# Reshaping a nanobody against a helix-turn-helix protein

The target was a helix-turn-helix domain protein from Bacillales.

Target sequence: MVFSEVIKKALETNGITPSELARKTGYSAQYIGDVLKGHRRWNETTLTKACDVLGLEIVIVQKPNADKVS

Starting nanobody: QVQLQESGGGLVQAGGSLRLSCVASGRSISNNLVVWFRQAPGKERKFVAAIFDNIELYAESVKGRFTISRDNAKNTVHLQMNSLKPEDTAVYYCHSYDARTGASYWGKGTQVTVSS

Predicted starting complex, target first:
């Protein structure tokens, strides 16, 4: 859900619609719509492609014992 | 209600540094998405950097120069801006989003002016 909000805000500032994002990433408009609405989880591949389209870089800080987040 | 107050803006020469702060009052923002946007005169607001959980995002134009960080004990998010360029001149806004409630809040903005 948080990734969805970040990507929505970046789409707005870039003037890119969700349909354009789908076209540029190669995913269906339905799939992109579902992840942006939070009905479907982002995975690393989808998020990376969306960020590439939007000119964003992701930095992930590994937590100790990354198998669980409280 | 959450109130956000940005500070740390000002006039700086190209190549210089500034550290922006976004202090929240009312409720904790430690679990919120916090985003820095900037808006140059006559232009649309643009995404600069975001932080949530253990994840940071940066616009390509600021990567390697800006660093976002969070100090949850002080309910504050910072934007360290290094190697500033005239094109970084803008009003910088702090935005907080609570994914649990859908509530979002904006600060009033702080002016950053980078002279050559």
């Amino acid at each position: 859900m948080v990734f969805s909000e970040v990507i929505k805000k970046a789409l707005e500032t870039n003037g890119i619609t969700p349909s354009e994002l789908a076209r540029k990433t190669g995913y269906s408009a339905q799939y992109i719509g579902d992840v942006l609405k939070g009905h479907r989880r982002w995975n690393e591949t989808t998020l990376t492609k969306a960020c590439d389209v939007l000119g964003l870089e992701i930095v992930i800080v590994q937590k100790p014992n990354a198998d669980k987040v409280s | 209600q959450v109130q956000l107050q940005e500070s740390g803006g000002g006039l700086v020469q190209a190549g210089g540094s500034l550290r922006l702060s976004c202090v929240a009052s009312g409720r904790s923002i430690s679990n919120n998405l916090v985003v820095w946007f900037r808006q140059a005169p006559g232009k649309e607001r643009k995404f600069v950097a975001a932080i949530f959980d253990n994840i940071e995002l940066y616009a390509e134009s600021v990567k390697g120069r800006f660093t976002i960080s969070r100090d949850n004990a002080k309910n504050t998010v910072h934007l360290q801006m290094n190697s500033l360029k005239p094109e970084d001149t803008a009003v910088y806004y702090c935005h907080s989003y609570d994914a649990r409630t859908g509530a979002s809040y904006w600060g009033k903005g702080t002016q950053v002016t980078v002279s050559s």

Residues are numbered sequentially along each chain, without an antibody numbering scheme. All structures and binding effects described here were computed, not measured.

The nanobody sat across a target helix and a neighboring strand. On the helix, its Leu33, Phe37, Phe47 and Phe52 covered a face running from target Val2 to Thr13, while His95 and Tyr97 of CDR3 met target Lys9 and Glu5. Along the strand, binder Asn54, Glu56, Tyr58 and Glu60 paired backbone to backbone with target Val61, Val59, Glu57 and Gly55. Binder Asp53 formed a salt bridge with target Lys63.

Each new design was made from the best so far, the working design, and compared with it.

## Design 1: Position 57

The first substitution changed leucine 57 to phenylalanine. This CDR2 leucine lay between helix and strand, against target Val6 and Ile58.

Computed binding went up, and this became the working design. The ring kept those neighbors and reached target Phe3, probably filling a hydrophobic hollow more completely. Binder Val35 also met target Lys9, and Phe47 gained a backbone hydrogen bond to target Thr13.

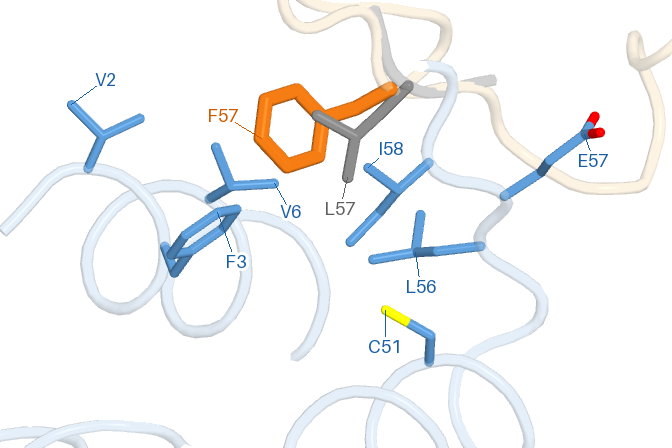
Leucine 57 to phenylalanine near target Phe3, Val6 and Ile58, with the old side chain gray, the new one orange and target residues blue. Here and below, any dashes link polar atoms that lie close in one sampled model; the text goes by what most predictions agree on, which may be fewer bonds.

## Design 2: Positions 57 and 58

This design changed phenylalanine 57 to tyrosine and tyrosine 58 to tryptophan. The former touched target Phe3, Val6 and Ile58; the latter paired with target Glu57 and rested on Val59.

Predicted binding was much weaker, and the pair was dropped. No reliable pose emerged. A buried hydroxyl or an oversized ring could have been responsible, but their effects could not be separated.

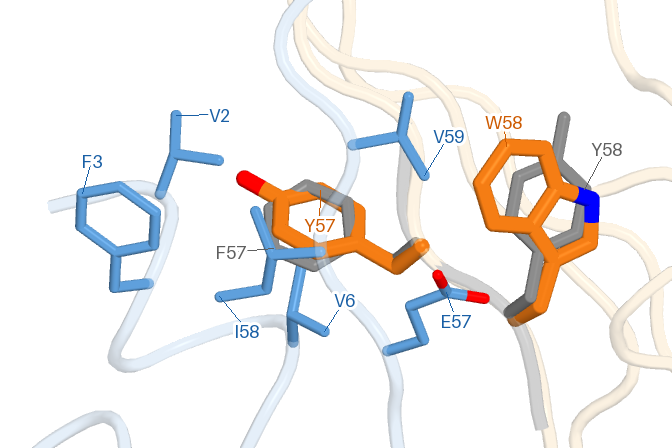
Phenylalanine 57 to tyrosine and tyrosine 58 to tryptophan, overlaid on the earlier pose near target Phe3, Val6, Ile58 and Val59.

## Design 3: Positions 55 and 58

Next came isoleucine 55 to glycine and tyrosine 58 to phenylalanine. The isoleucine leaned on target Phe3, and the tyrosine lay along target Glu57 and Val59.

The predicted effect was strongly negative, and neither was kept. The nanobody could not be placed with confidence. Glycine removes a side chain and loosens the backbone, so it may have unsettled CDR2, though it was not tested alone.

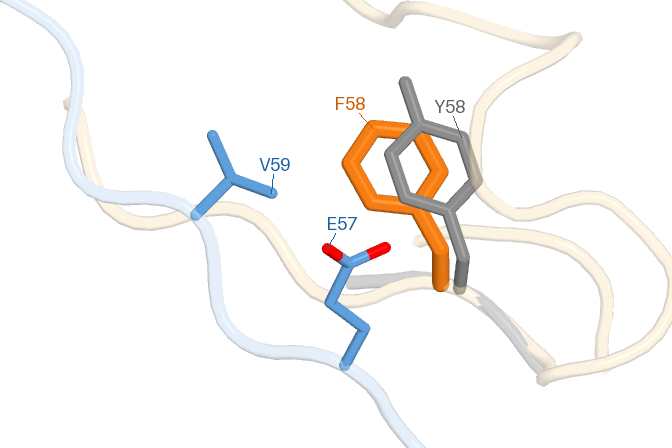
Tyrosine 58 to phenylalanine beside target Glu57 and Val59.

## Design 4: Positions 33 and 53

Here the substitutions were leucine 33 to phenylalanine and aspartate 53 to phenylalanine. The CDR1 leucine touched target Val2 and Val6, while the aspartate paired with target Lys63.

Computed binding fell sharply, leaving the working design in place. The pose was too uncertain to interpret. Added bulk against the helix and loss of the charge pair were both plausible costs.

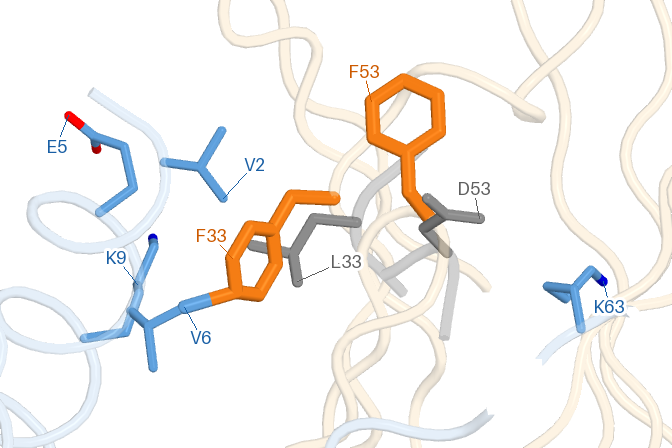
Leucine 33 and aspartate 53 each changed to phenylalanine, with target Val2, Val6 and Lys63.

## Design 5: Position 56

This design changed glutamate 56 to leucine. The glutamate bonded to target Val59 through its backbone and rested against target Val61.

The substitution was predicted to be helpful and was carried forward. Leucine preserved the backbone bond and packed against both valines. Neighboring side chains on paired strands sit close together, and these nonpolar ones probably suited a hydrocarbon partner better than a charged one.

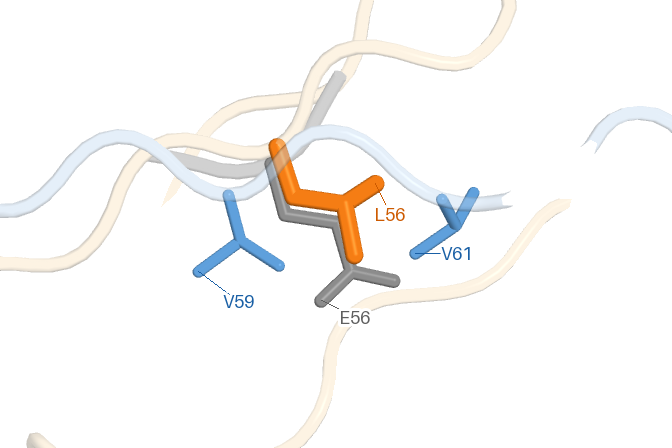
Glutamate 56 to leucine beside target Val59 and Val61.

## Design 6: Positions 95 and 99

In CDR3, the changes were histidine 95 to glutamine and alanine 99 to isoleucine. The histidine hydrogen-bonded to target Lys9, and the alanine had no lasting contact.

Predicted binding was stronger, so both joined the working design. Glutamine kept the bond, and isoleucine reached target Val2 and Glu5. Binder Leu33 and Tyr97 also settled against target Lys9. The extra helix coverage may have helped, but neither substitution could be credited alone.

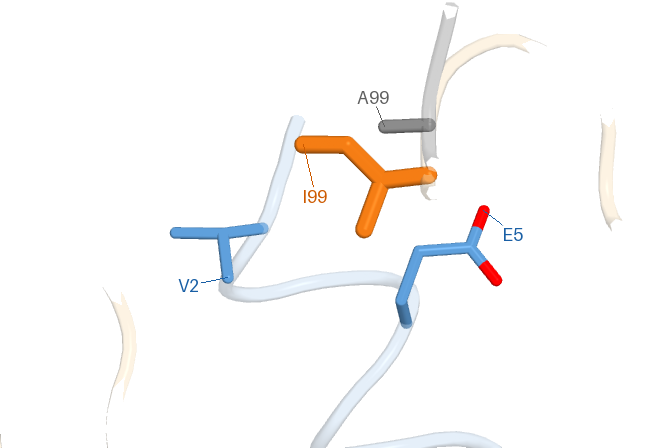
Alanine 99 to isoleucine near target Val2 and Glu5.

## Design 7: Positions 33 and 56

This pair was leucine 33 to phenylalanine and leucine 56 to tyrosine. Binder Leu33 now touched target Val6 and Lys9, while binder Leu56 lay against target Val59 and Val61.

The combination was predicted to be very harmful and was discarded. With no dependable pose, it was unclear which larger ring had caused trouble.

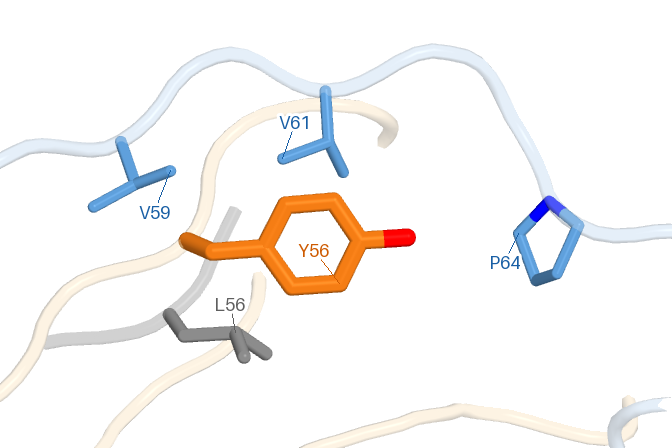
Leucine 56 to tyrosine near target Val59, Val61 and Pro64.

## Design 8: Position 33

The sole substitution was leucine 33 to phenylalanine, at the contact with target Val6 and Lys9.

Computed binding dropped steeply, and leucine stayed. The ring touched the same residues, but binder Phe47 lost its contacts with target Val6 and Thr13, and Phe57 lost target Val2. The extra bulk probably pushed the surfaces out of alignment. This substitution could have accounted for designs 4 and 7, leaving its partners there unjudged.

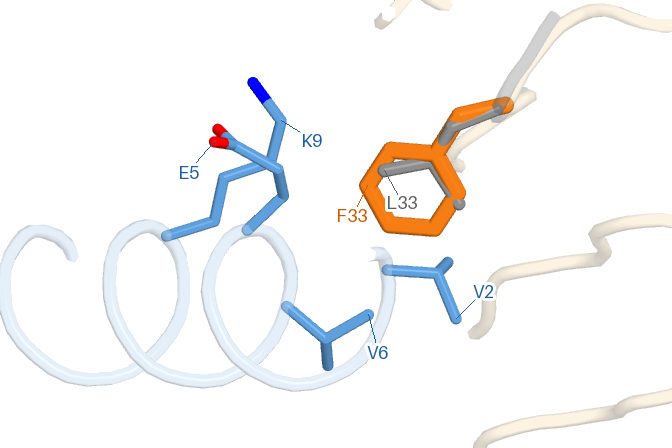
Leucine 33 to phenylalanine facing target Val2, Glu5, Val6 and Lys9.

## Design 9: Position 57

This design changed phenylalanine 57 to tyrosine. The existing ring was surrounded by target Val2, Phe3, Val6 and Ile58.

The predicted effect was negative, so phenylalanine remained. Tyrosine held the other neighbors but lost target Val2. Binder Ile99 slipped off target Glu5, although Phe47 gained packing against target Thr13. A hydroxyl is costly to bury without a partner, which likely made it a poor match for this hollow.

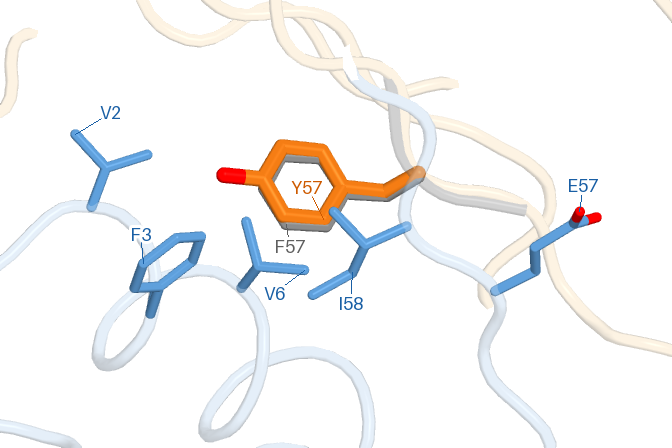
Phenylalanine 57 to tyrosine among target Val2, Phe3, Val6 and Ile58.

## Design 10: Positions 58 and 97

The next substitutions were tyrosine 58 to phenylalanine and tyrosine 97 to glutamine. Binder Tyr58 paired with target Glu57 and touched Val59. Binder Tyr97 hydrogen-bonded to target Glu5 and lay against both it and Lys9.

Computed binding rose, making this the working design. Phe58 retained the strand contacts, while Gln97 hydrogen-bonded to both charged helix residues. Binder Leu33 traded target Lys9 for Val2, and binder Leu56 lost its packing on target Val59. An amide can donate to glutamate while accepting from lysine, a plausible advantage, though not one tested alone.

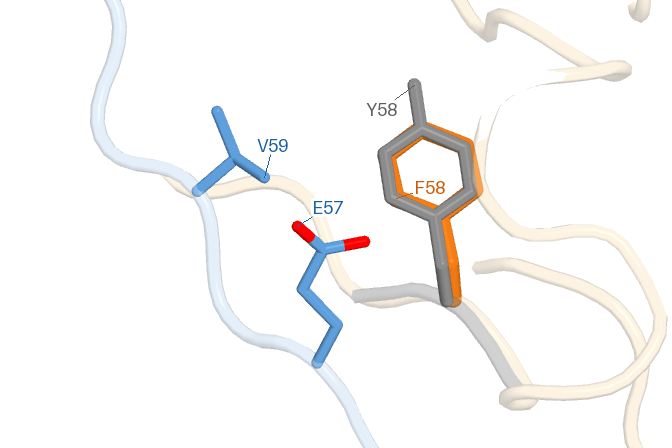
Tyrosine 58 to phenylalanine next to target Glu57 and Val59.

## Design 11: Positions 97 and 99

This design changed glutamine 97 to tyrosine and isoleucine 99 to proline. The glutamine bridged target Glu5 and Lys9, and the isoleucine covered target Val2 and Glu5.

Predicted binding was weaker, and both were set aside. Tyrosine merely rested on target Glu5, and proline touched only Val2, though binder Leu33 picked up target Glu5. Lost hydrogen bonds, reduced packing or a stiffer loop could each have contributed.

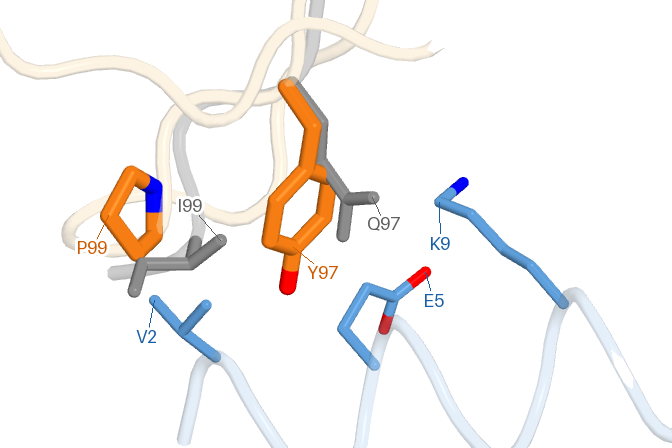
Glutamine 97 to tyrosine and isoleucine 99 to proline near target Val2, Glu5 and Lys9.

## Design 12: Positions 52 and 58

Here the changes were phenylalanine 52 to serine and phenylalanine 58 to tyrosine. The first ring touched target Val2, and the second lay along target Glu57 and Val59.

The pair was predicted to be harmless but brought no gain, so the working design stood. Serine only grazed target Val2, and tyrosine kept the strand contacts. Unless the effects cancelled, neither the ring at 52 nor the hydroxyl at 58 mattered much.

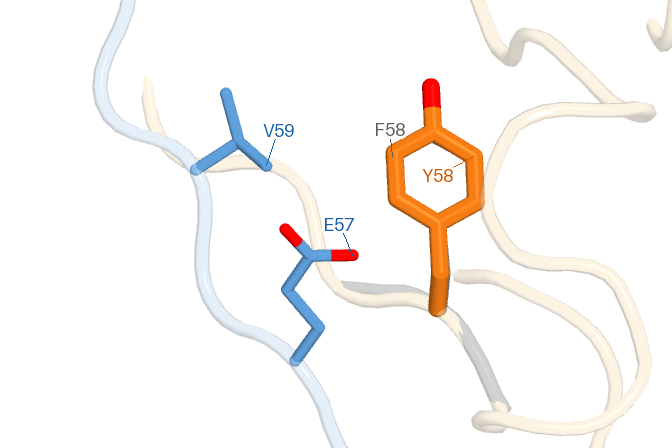
Phenylalanine 58 to tyrosine alongside target Glu57 and Val59.

## Design 13: Position 33

This substitution was leucine 33 to proline. The leucine sat against target Val2 and Val6.

The predicted effect was severely negative, and proline was rejected. It scarcely reached target Glu5 and Val6. Binder Val35 and Gln95 lost target Lys9, and Gln97 lost its bond to target Glu5, despite new helix contacts from binder Phe47, Ala50 and Phe52. Leucine's size and shape seemed to position its neighbors, which neither proline nor phenylalanine managed.

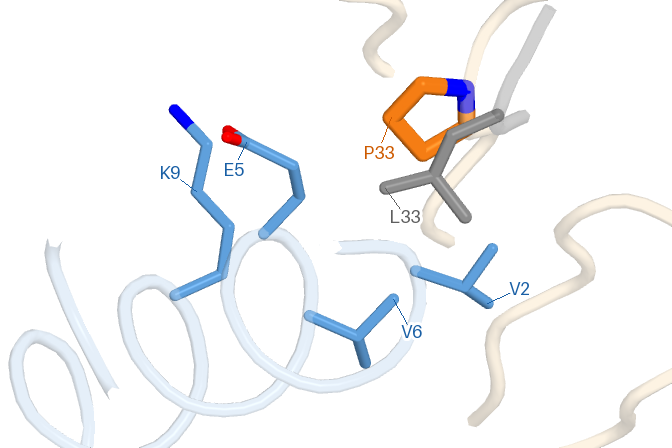
Leucine 33 to proline opposite target Val2, Glu5, Val6 and Lys9.

## Design 14: Position 52

Next was phenylalanine 52 to proline, where the ring met target Val2.

Computed binding went down, and the change was not kept. Yet proline touched target Val2 and Val6, and binder Leu33 and Phe47 gained helix contacts, so the contacts did not explain the result. Since serine had seemed tolerable, proline's backbone constraint was a likelier cause than loss of the aromatic ring.

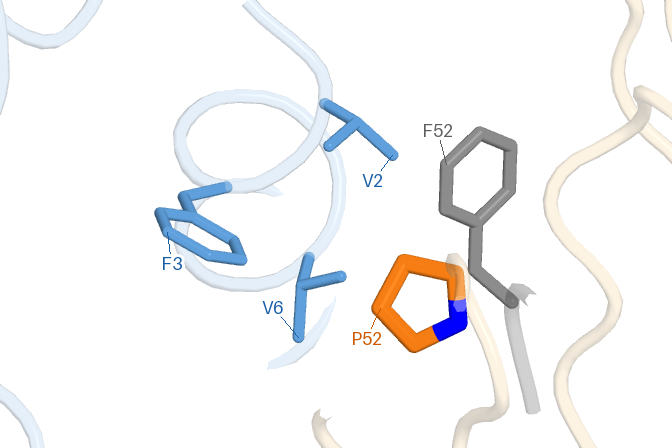
Phenylalanine 52 to proline near target Val2, Phe3 and Val6.

## Design 15: Positions 54 and 58

This design changed asparagine 54 to tryptophan and phenylalanine 58 to alanine. The asparagine bonded to target Val61's backbone through both its own backbone and its side chain, and touched target Lys63. The phenylalanine paired with target Glu57 and covered Val59.

The pair was predicted to be harmful and was dropped. Backbone pairing survived, but the side-chain bond to target Val61 and the packing on Val59 vanished. Binder Asp53 lost its salt bridge, while binder Lys63 formed one with target Glu57. Backbone pairing apparently needed side-chain support, though either substitution could have been responsible.

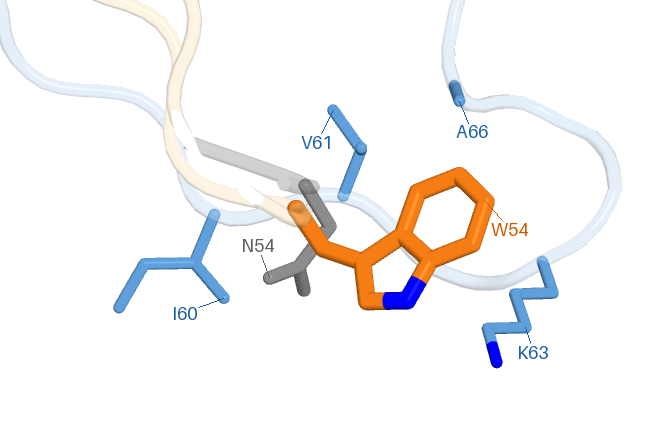
Asparagine 54 to tryptophan near target Val61 and Lys63.

## Design 16: Positions 54 and 56

These substitutions were asparagine 54 to serine and leucine 56 to phenylalanine. Both old residues touched target Val61; the asparagine also hydrogen-bonded to its backbone, and the leucine paired with target Val59.

Predicted binding was far weaker, so neither stayed. Serine kept its backbone pairing but lost the side-chain bond and packing with target Val61. Phenylalanine reproduced leucine's contacts, and binder Lys63 again paired with target Glu57. The missing asparagine bond, shared with design 15, was one suspect, but the larger ring could not be excluded.

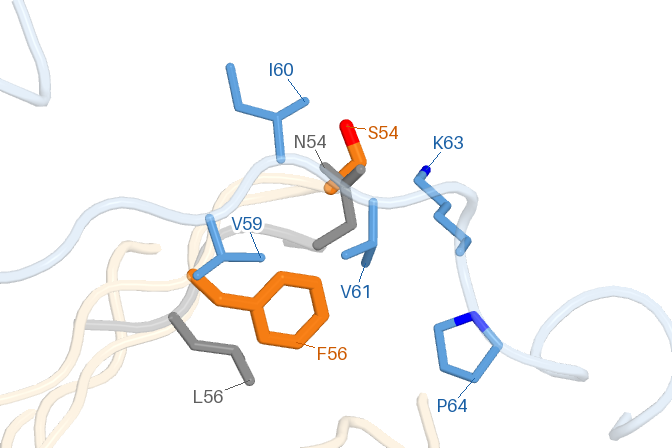
Asparagine 54 to serine and leucine 56 to phenylalanine along target Val59, Val61 and Lys63.

## Design 17: Positions 53 and 57

This design changed aspartate 53 to histidine and phenylalanine 57 to proline. The aspartate paired with target Lys63, and the ring nestled among target Val2, Phe3, Val6 and Ile58.

Computed binding fell a long way, and the working design was retained. Histidine made no persistent contact, and proline reached only target Val6, though binder Leu33 regained target Lys9. The broken salt bridge, the emptied hollow and a proline within the paired strand were all possible causes.

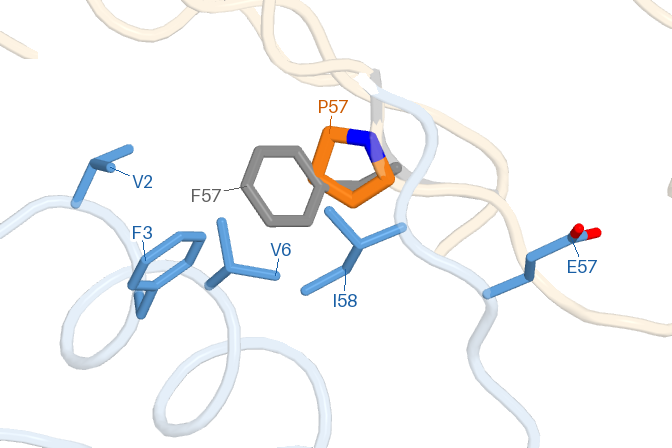
Phenylalanine 57 to proline among target Val2, Phe3, Val6 and Ile58.

## Design 18: Position 33

This substitution changed leucine 33 to tryptophan, at the contact with target Val2 and Val6.

It was predicted to be highly harmful, and leucine was kept. No trustworthy pose was found. As with phenylalanine, the ring was probably too large for the space against the helix.

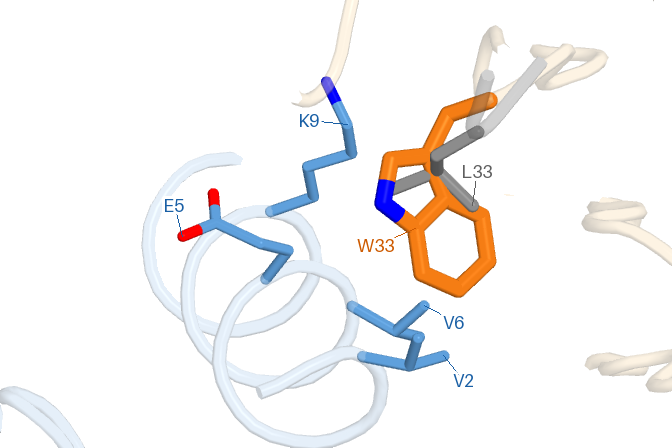
Leucine 33 to tryptophan facing target Val2, Glu5, Val6 and Lys9.

## What this target wants from a binder

Design 10 was the best overall, with a confidently modelled interface and much stronger predicted binding than the start. It carried six new residues: Leu56, Phe57, Phe58, Gln95, Gln97 and Ile99.

Final nanobody: QVQLQESGGGLVQAGGSLRLSCVASGRSISNNLVVWFRQAPGKERKFVAAIFDNILFFAESVKGRFTISRDNAKNTVHLQMNSLKPEDTAVYYCQSQDIRTGASYWGKGTQVTVSS

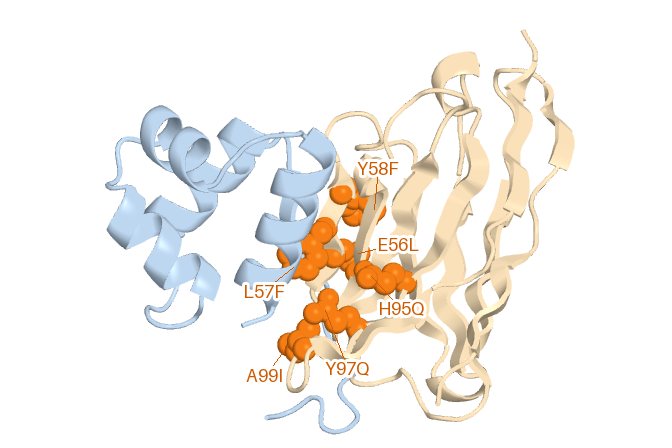
The final complex, with the target pale blue, the binder pale orange and side chains that differ from the start as orange spheres.

The predictions favor a binder that pairs its backbone with the target strand from Gly55 to Val61 while covering the adjacent helix. The clearest preferences are phenylalanine at binder position 57, among target Val2, Phe3, Val6 and Ile58; leucine over glutamate at 56, beside the strand's valines; and leucine at 33, against the helix. Binder Phe37 and Phe47 also cover the helix, but were never varied.

Evidence from paired substitutions is less certain. It favors glutamines at binder positions 95 and 97 for the charged target residues Lys9 and Glu5, isoleucine at 99 over target Val2, and an aromatic ring at 58 over target Val59. It also supports keeping binder Asp53 for target Lys63, Asn54 for the target backbone and Ile55 for target Phe3.

The predictions argue against large rings or proline at binder position 33, a hydroxyl on the ring at 57, and proline at 52. They favor side chains matched to the local space and polarity, because extra bulk or extra contacts alone did not ensure stronger computed binding.